The target was a DUF6974 domain-containing protein from Alphaproteobacteria.

Target sequence: MKKSKLINYTTQDFVSEKELELKLFRWNNIKDKYIPKLKANGILRMVTTKVWNKEGVSRLGYLFEYEDDKAYQKCQPIFQEIERIEKEDQLIKNFGNRGVVLEEYDFRND

Starting antibody Fv, numbered sequentially along each chain: VH: EVTLKESGPALVKPTQTLTLTCTFSGFSLSTIVQIDGWIRQPPGKALEWLANIFLKLVNFYNPSLKNRLTISKDTSKNQVVLTMTNMDPVDTATYYCARHGTSQKPVWGQGTMVTVSS VL: DIQMTQSPSSLSASVGDRVTITCLASEDKNLVVAWYQQKPGKAPKLLIYADDILQSGVPSRFSGSGSGTDYTLTISSLQPEDFATYYCQQGLTYPQTFGGGTKVEIK

Folding the sequences together gives this model.
């Protein structure tokens, strides 16, 4: 199993729960076209969460794991195309972080 | 594999409200997130999109019909319901339910013919 | 609203012919296009989704292409079972819209 060297963890805040659901809807419409492209360029894992423990906030969380910084760079044009197609709402606030992995334990598999 | 089946009246009088139900059955390879909807086809004419439902809050309607349409979802019964008010003979068509997004594999029901006449 | 103008509205062709059906979108909105085959009295059958991805179980003589405003379905060598009506659909930009259909008949 290839281990990730770089992880992106980002949250998106929406003005309403409906705008959050619209974002998921637009992604659902195009994901089968773009997930294979991302995989071919070195993304290892994609997790989307609905943040549930922040009262009064409509927030999605993303955890994207990459082979390395080169894979991250190769995936960025693909994400830029996705964002253009989704017509990113200017009312969405993104709070992104990228970290180099210092330590990882995976207890699901050997 | 999931299958879809439409149910509802075959004959409706003008001005009445049509209620159609789409029932999903079988194995699903699905994600948690799915797009369900309704399309119709008048005899000898092209397909016309009516409505979609996504999650709880995101509904989309054909704008030429939006004041007449309501789509809802009952997850406990595996059903999606379409209501269409003030039926008219021009609304005579085969009505299909579908689970789709153009990048996801659409699955269609077999269709149910609805005739609107006195 | 995005209109999908499908052409031709009908065509006659012989078994073995190459057939091209075109959908022209009224605006370039980075559409995602699907193609369906429909035989009389039957529900539409998916052929192509996401512009150019062939649905499982669909013969390889069917292909989709296009971008921007111009989208095509090609049947490389028409077979007897391919006589049907074909529809394009765009689904990313609401309202979702279908082309007017192309009836393919035996010559």
């Amino acid at each position: 199993m290839k281990k990730s060297k770089l992880i992106n963890y980002t949250t998106q805040d929406f003005v309403s729960e409906k705008e959050l659901e619209l974002k998921l809807f637009r992604w659902n419409n195009i994901k089968d076209k773009y997930i294979p492209k991302l995989k071919a360029n070195g993304i290892l894992r994609m997790v989307t969460t609905k943040v549930w423990n922040k009262e009064g906030v409509s927030r999605l969380g993303y955890l994207f794991e990459y082979e390395d910084d080169k894979a991250y760079q190769k995936c960025q044009p693909i994400f830029q195309e996705i964002e253009r197609i989704e017509k990113e709402d200017q009312l969405i606030k993104n709070f992104g972080n990228r970290g180099v992995v210092l330590e990882e334990y995976d207890f699901r598999n050997d | 594999e999931v299958t879809l089946k439409e149910s509802g009246p075959a004959l409706v009088k003008p001005t009445q409200t049509l209620t159609l139900t789409c029932t999903f059955s079988g194995f699903s390879l699905s994600t948690i997130v799915q797009i369900d909807g309704w399309i119709r086809q008048p005899p000898g004419k092209a397909l016309e999109w009516l409505a979609n439902i996504f999650l709880k809050l995101v509904n989309f309607y054909n704008p030429s019909l939006k004041n007449r349409l309501t789509i809802s979802k009952d997850t406990s019964k595996n059903q999606v319901v379409l209501t269409m008010t003030n039926m008219d003979p021009v609304d005579t068509a085969t009505y299909y339910c579908a689970r789709h997004g153009t990048s996801q594999k659409p699955v269609w029901g077999q269709g149910t013919m609805v005739t609107v006449s006195s | 609203d995005i209109q999908m103008t499908q052409s031709p509205s009908s065509l006659s062709a012989s078994v073995g012919d190459r057939v091209t059906i075109t959908c022209l979108a009224s605006e370039d909105k980075n559409l995602v296009v699907a193609w369906y085959q429909q035989k009389p009295g039957k529900a539409p059958k998916l052929l192509i989704y996401a512009d150019d991805i062939l649905q499982s179980g669909v013969p390889s003589r069917f292909s989709g292409s296009g971008s921007g405003t111009d989208y095509t379905l090609t049947i490389s060598s028409l077979q007897p079972e391919d006589f049907a009506t074909y529809y394009c659909q765009q689904g990313l930009t609401y309202p979702q819209t279908f082309g007017g259909g192309t009836k393919v008949e035996i010559k």

Structures and outcomes alike were computed rather than measured, each effect reflecting a model's assessment of the predicted interface.

The first candidate combined heavy I35W, heavy S103A and light Y94S. Heavy I35 and light Y94 had rested against target F25, while the serine hydrogen-bonded to the backbone of target N29 and I30. Computed binding went down. No reliable pose emerged, though disturbed packing around F25 was a plausible cause.

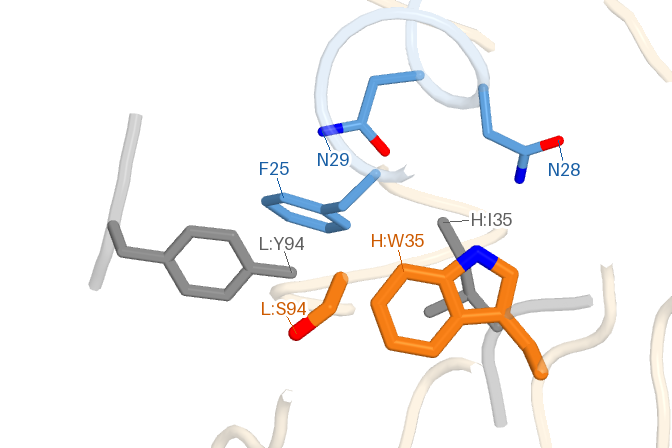
Heavy I35W and light Y94S near target F25, N28 and N29, with old side chains gray, new ones orange and target residues blue. Only one of the repeated predictions is pictured each time, with dashes for its possible hydrogen bonds; the text goes by what most predictions agree on, which may be fewer bonds.

Heavy F54L, V58W and S103R came next. The phenylalanine had contacted target L24, F25 and N28, the valine E21 and L22, and the serine N29 and I30. The set was predicted to be severely damaging. The antibody could not be placed with confidence, leaving the responsible edit unknown.

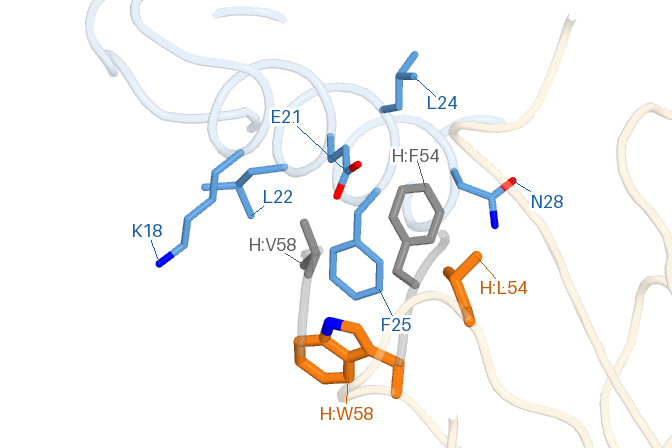
Heavy F54L and V58W beside target E21, L22, L24, F25 and N28.

Heavy V33L, S103A and K105E removed the serine's hydrogen-bonding hydroxyl and changed two residues that grazed target N28 and D32. These edits were predicted to be tolerated, but brought no gain and were not kept. Leucine and alanine only brushed the target, and glutamate made no lasting contact, suggesting that the serine's bonds were dispensable.

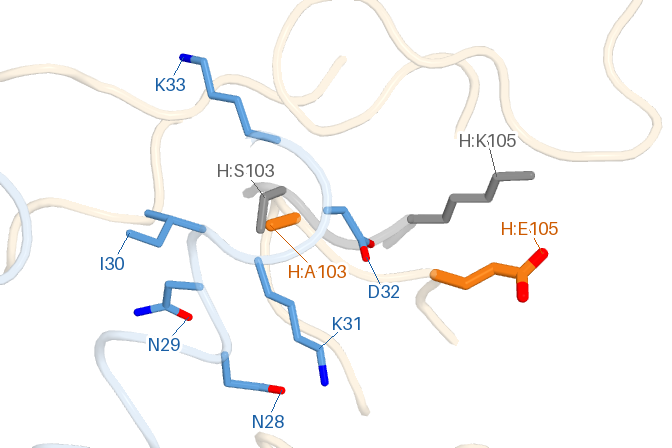
Heavy S103A and K105E along target residues N28 to K33.

Another candidate carried heavy F54A, V58Y and G101R. The first two positions had covered the target's helical surface from E21 to N28, whereas the glycine had no steady partner. Computed binding fell sharply. No dependable pose was found; possibly a ring at position 58 could not replace the one removed at 54.

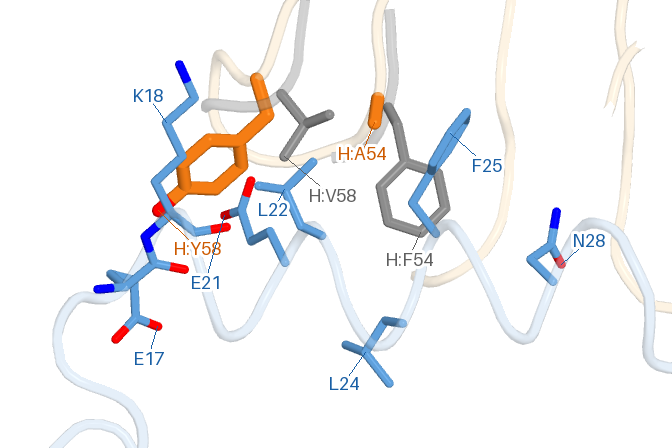
Heavy V58Y and F54A, laid onto the earlier pose, with target E21, L22, L24, F25 and N28.

Heavy F60Y was tried with light N30Y and L92W. Heavy F60 had touched target L22 and F25, light N30 had hydrogen-bonded to target R84, and light L92 had lain against target I30 and I85. Together they were predicted to destabilize the complex greatly. All three added bulk, but without a trustworthy pose, crowding remained a guess.

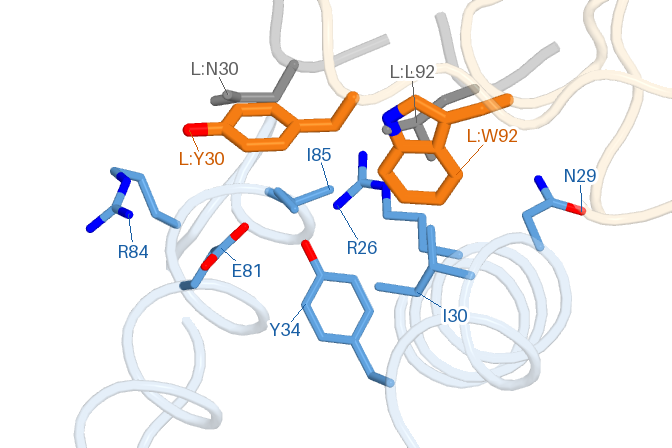
Light L92W and N30Y near target I30, R84 and I85.

Light I53L and G91L altered residues that had skimmed target D32 and N29, respectively. Computed binding went up, making this the best design so far. Neither leucine held a steady contact, but the pose shifted: the heavy T102 backbone hydrogen-bonded to target K31, and light N30 to the target N29 backbone. Light K29 also moved away from the like-charged target K87. The benefit seemed indirect, and came despite lost packing of heavy I35 on target F25 and heavy F60 on target L22.

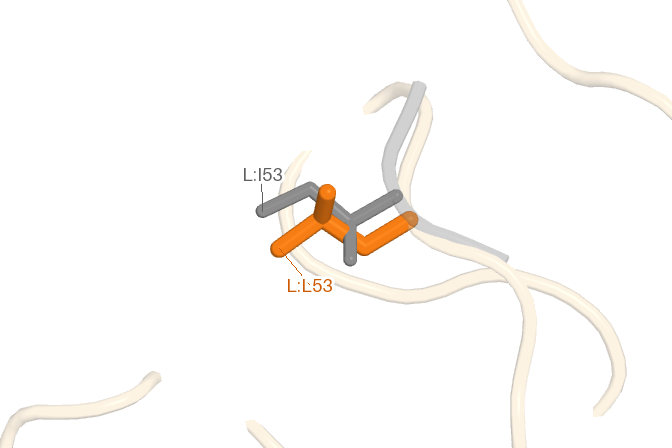
Light I53L, with the old binder laid onto the new pose.

To that design were added heavy H100Q, heavy T102N and light L31I. Only the threonine had engaged the target, through packing and its backbone bond to K31. The combination was predicted to be advantageous and was carried forward. The asparagine merely grazed K31, and the other two stayed out of contact. Heavy Q104, however, gained a hydrogen bond to the target N28 backbone, perhaps because its loop settled differently.

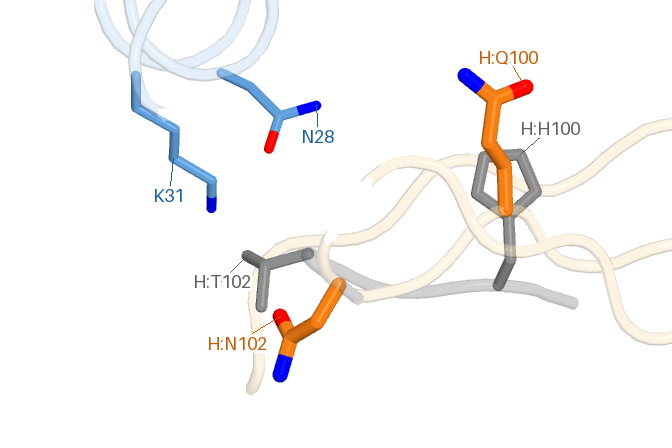
Heavy T102N and H100Q near target N28 and K31.

Heavy L55I and V58M changed two CDR-H2 residues, the leucine lying against target E21 and L24 and the valine against E21 and L22. The pair was predicted to be highly damaging. No convincing pose remained. Since both replacements were hydrophobic, side-chain shape probably mattered at one or both sites.

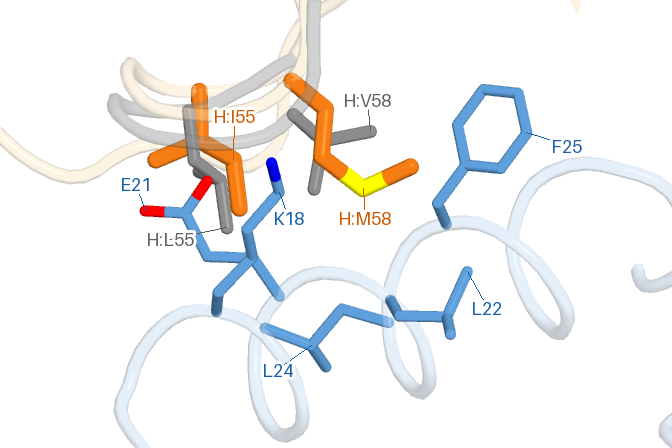
Heavy V58M and L55I beside target E21, L22 and L24.

The next candidate joined heavy I35V and N59K with light T93N. The isoleucine had only glanced off target F25 and N28, and the others had no regular partners. These edits were predicted to stabilize the complex and entered the best design so far. Their own contacts were unchanged, but heavy V58 now reached target F25. The smaller residue at heavy 35 may have allowed closer seating, although its effect was not isolated.

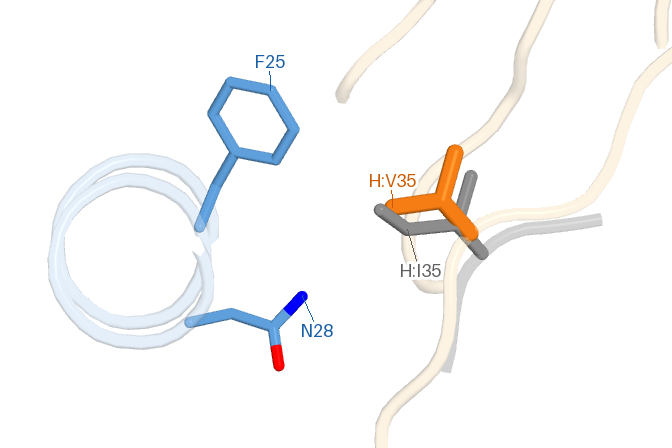
Heavy I35V near target F25 and N28.

Heavy L55S replaced the leucine against target E21 and L24, alongside light N30Y and Q96L at positions then out of contact. Computed binding dropped steeply. The serine hydrogen-bonded to E21 and the tyrosine met target I30, but the heavy K56 backbone lost its bond to E21. A new polar contact apparently could not repay the lost packing and backbone bond.

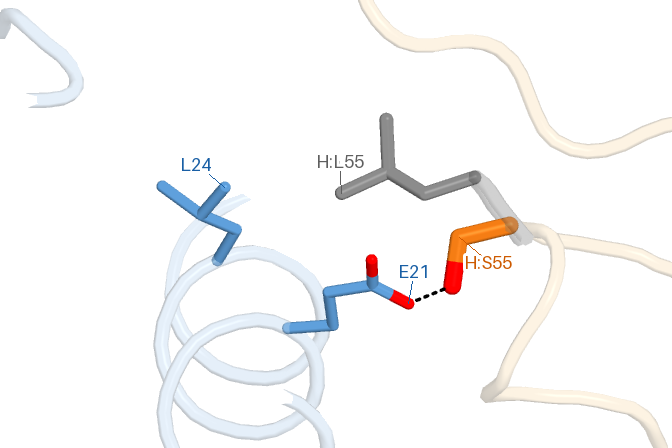
Heavy L55S beside target E21 and L24.

Heavy V35S and F54E put polar groups where valine had brushed target F25 and N28 and phenylalanine had covered L24, F25 and N28. The prediction was a strongly destabilized complex. The pose was uncertain, but burying a carboxylate against this largely nonpolar patch would likely be costly.

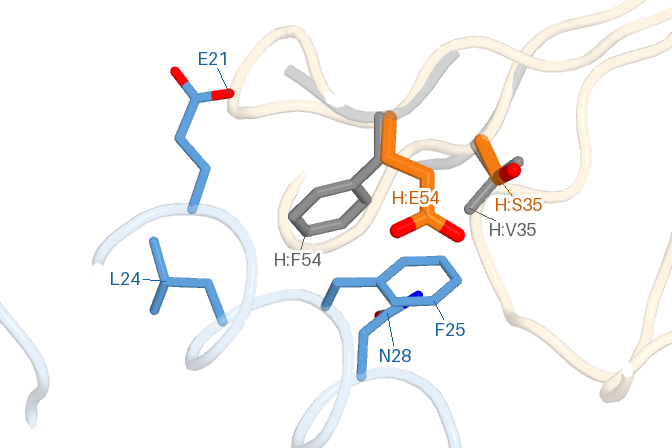
Heavy F54E and V35S, laid onto the earlier pose, near target L24, F25 and N28.

In heavy F60T with S103I, the outgoing ring had leaned on target F25, while the serine by now only skimmed target D32. This candidate was predicted to be damaging. Isoleucine kept the marginal contact, but threonine did not reach the target, pointing to lost aromatic packing as the likelier cause.

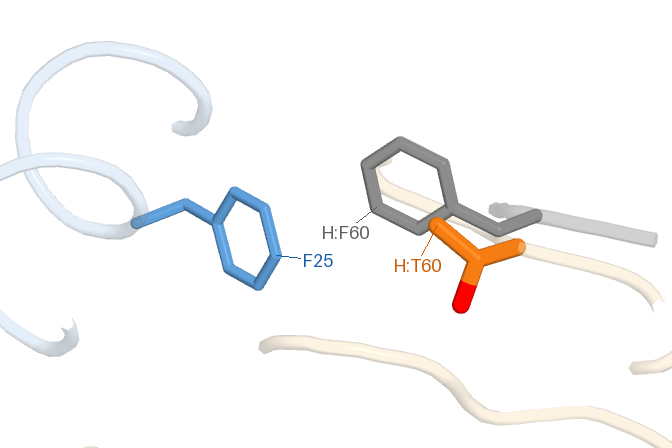
Heavy F60T and target F25.

Heavy V35I and K56R were combined with light L92Y. The valine had grazed target F25 and N28, the lysine's backbone had bonded to E21, and the leucine had rested on N29. Computed binding went far down. Yet isoleucine packed against F25, arginine added a salt bridge to E21, and tyrosine reached target I30, I85 and E86. Heavy L55 did lose target L24, but the contacts did not readily explain so large a decline.

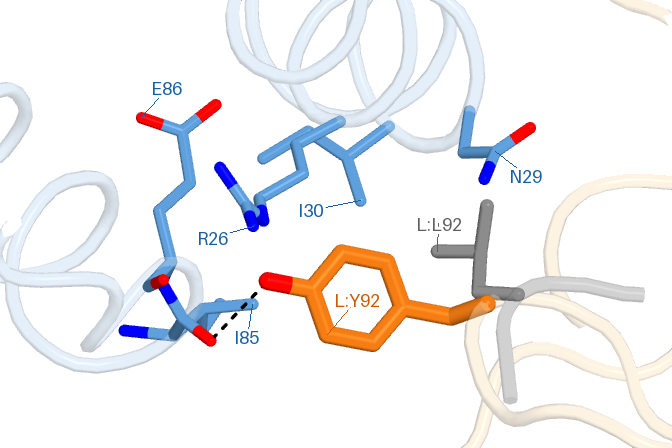
Light L92Y near target N29, I30, I85 and E86, with the old binder laid onto the new pose.

Heavy V35N, F54S and Q104K changed the valine near target F25, the ring over L24, F25 and N28, and the glutamine bonded to the N28 backbone. They were predicted to destabilize the complex. In a different pose, asparagine touched F25, serine bonded to target E21, and lysine formed a salt bridge with target D32. These contacts seemingly fell short of the arrangement they replaced.

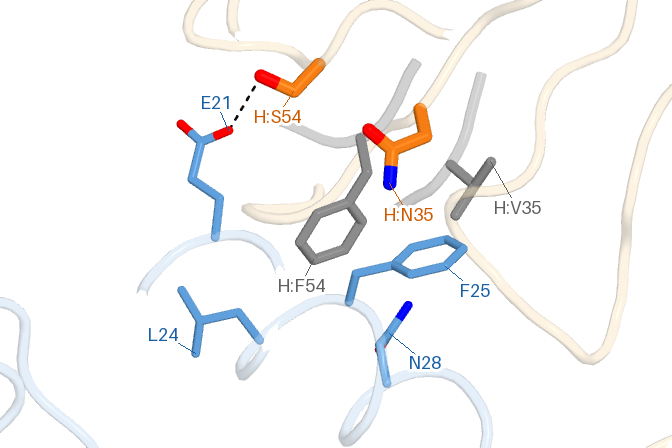
Heavy F54S and V35N near target E21, L24, F25 and N28.

Heavy D36V and light N30Y edited two residues without steady target contacts. Computed binding stayed about level, and the best design so far was retained. Valine remained out of contact, while tyrosine again met target I30. This suggested that the earlier loss involving light N30Y owed more to heavy L55S or light Q96L.

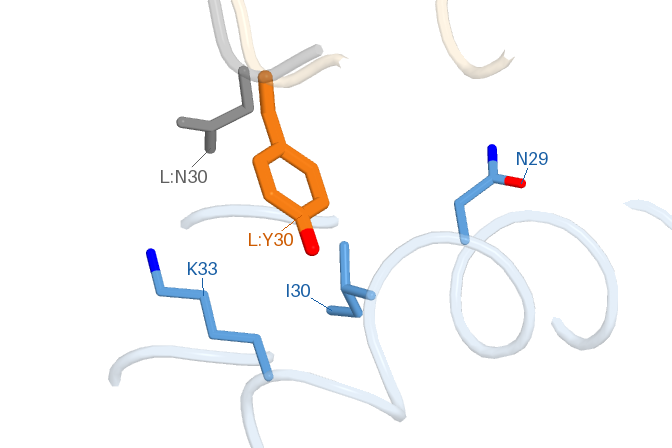
Light N30Y near target N29, I30 and K33.

With heavy F54Y, L55V and S103T, both residues lying against target L24 changed, as did the serine near target D32. A large fall in computed binding followed. Tyrosine touched target E21 instead of N28, valine lost L24, and threonine stayed peripheral. Heavy V58 also lost target F25, and heavy Q104 its bond to N28, so even modest changes of shape appeared to unseat neighbouring contacts.

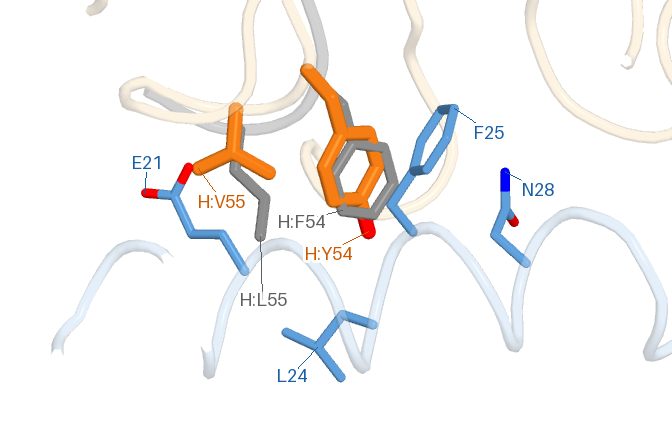
Heavy F54Y and L55V beside target E21, L24, F25 and N28.

Heavy F54L and S103D were tested with light Y94D. Both outgoing rings had contacted target F25, and the serine had lain near target D32. The edits were predicted to be very damaging. The pose shifted, leucine touched target E21 and F25 but not L24 or N28, and neither aspartate found a partner. Heavy K56 also lost its backbone bond to E21. Removing two rings probably loosened the fit along the helix.

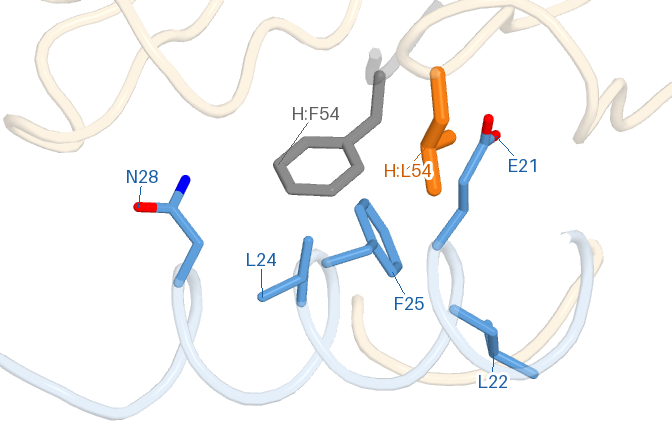
Heavy F54L near target E21, L24, F25 and N28.

The best design overall carried heavy I35V, N59K, H100Q and T102N with light L31I, I53L, G91L and T93N. Its computed binding was far above that of the start, and its interface was predicted with moderate confidence.

Final sequence: VH: EVTLKESGPALVKPTQTLTLTCTFSGFSLSTIVQVDGWIRQPPGKALEWLANIFLKLVKFYNPSLKNRLTISKDTSKNQVVLTMTNMDPVDTATYYCARQGNSQKPVWGQGTMVTVSS VL: DIQMTQSPSSLSASVGDRVTITCLASEDKNIVVAWYQQKPGKAPKLLIYADDLLQSGVPSRFSGSGSGTDYTLTISSLQPEDFATYYCQQLLNYPQTFGGGTKVEIK

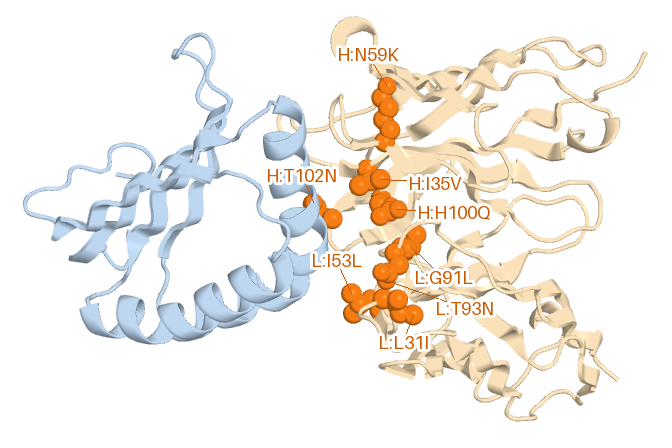
The final complex, with the target pale blue, the binder pale orange and side chains that differ from the start as orange spheres.

The predictions favored a closely fitted, hydrophobic CDR-H2 along the target's helical surface from E17 to N28. Heavy F54 supplied a phenyl ring over target L24, F25 and N28, with aliphatic side chains at heavy L55, L57 and V58 beside it. Target E21 took hydrogen bonds from the backbone of heavy K56 and L57. Aromatic heavy F60 and light Y94 also met target F25, while polar heavy Q104 bonded to the target N28 backbone and light L92 rested on target N29.

Computed binding went down in every candidate that replaced heavy F54, L55, V58 or F60, removed the ring of light Y94, or put a large aromatic at light 92, although these edits always came with others. Extra salt bridges and hydrogen bonds did not rescue such candidates. The predicted gains came from leaving that core intact and making mostly modest edits around it, at positions with little contact of their own.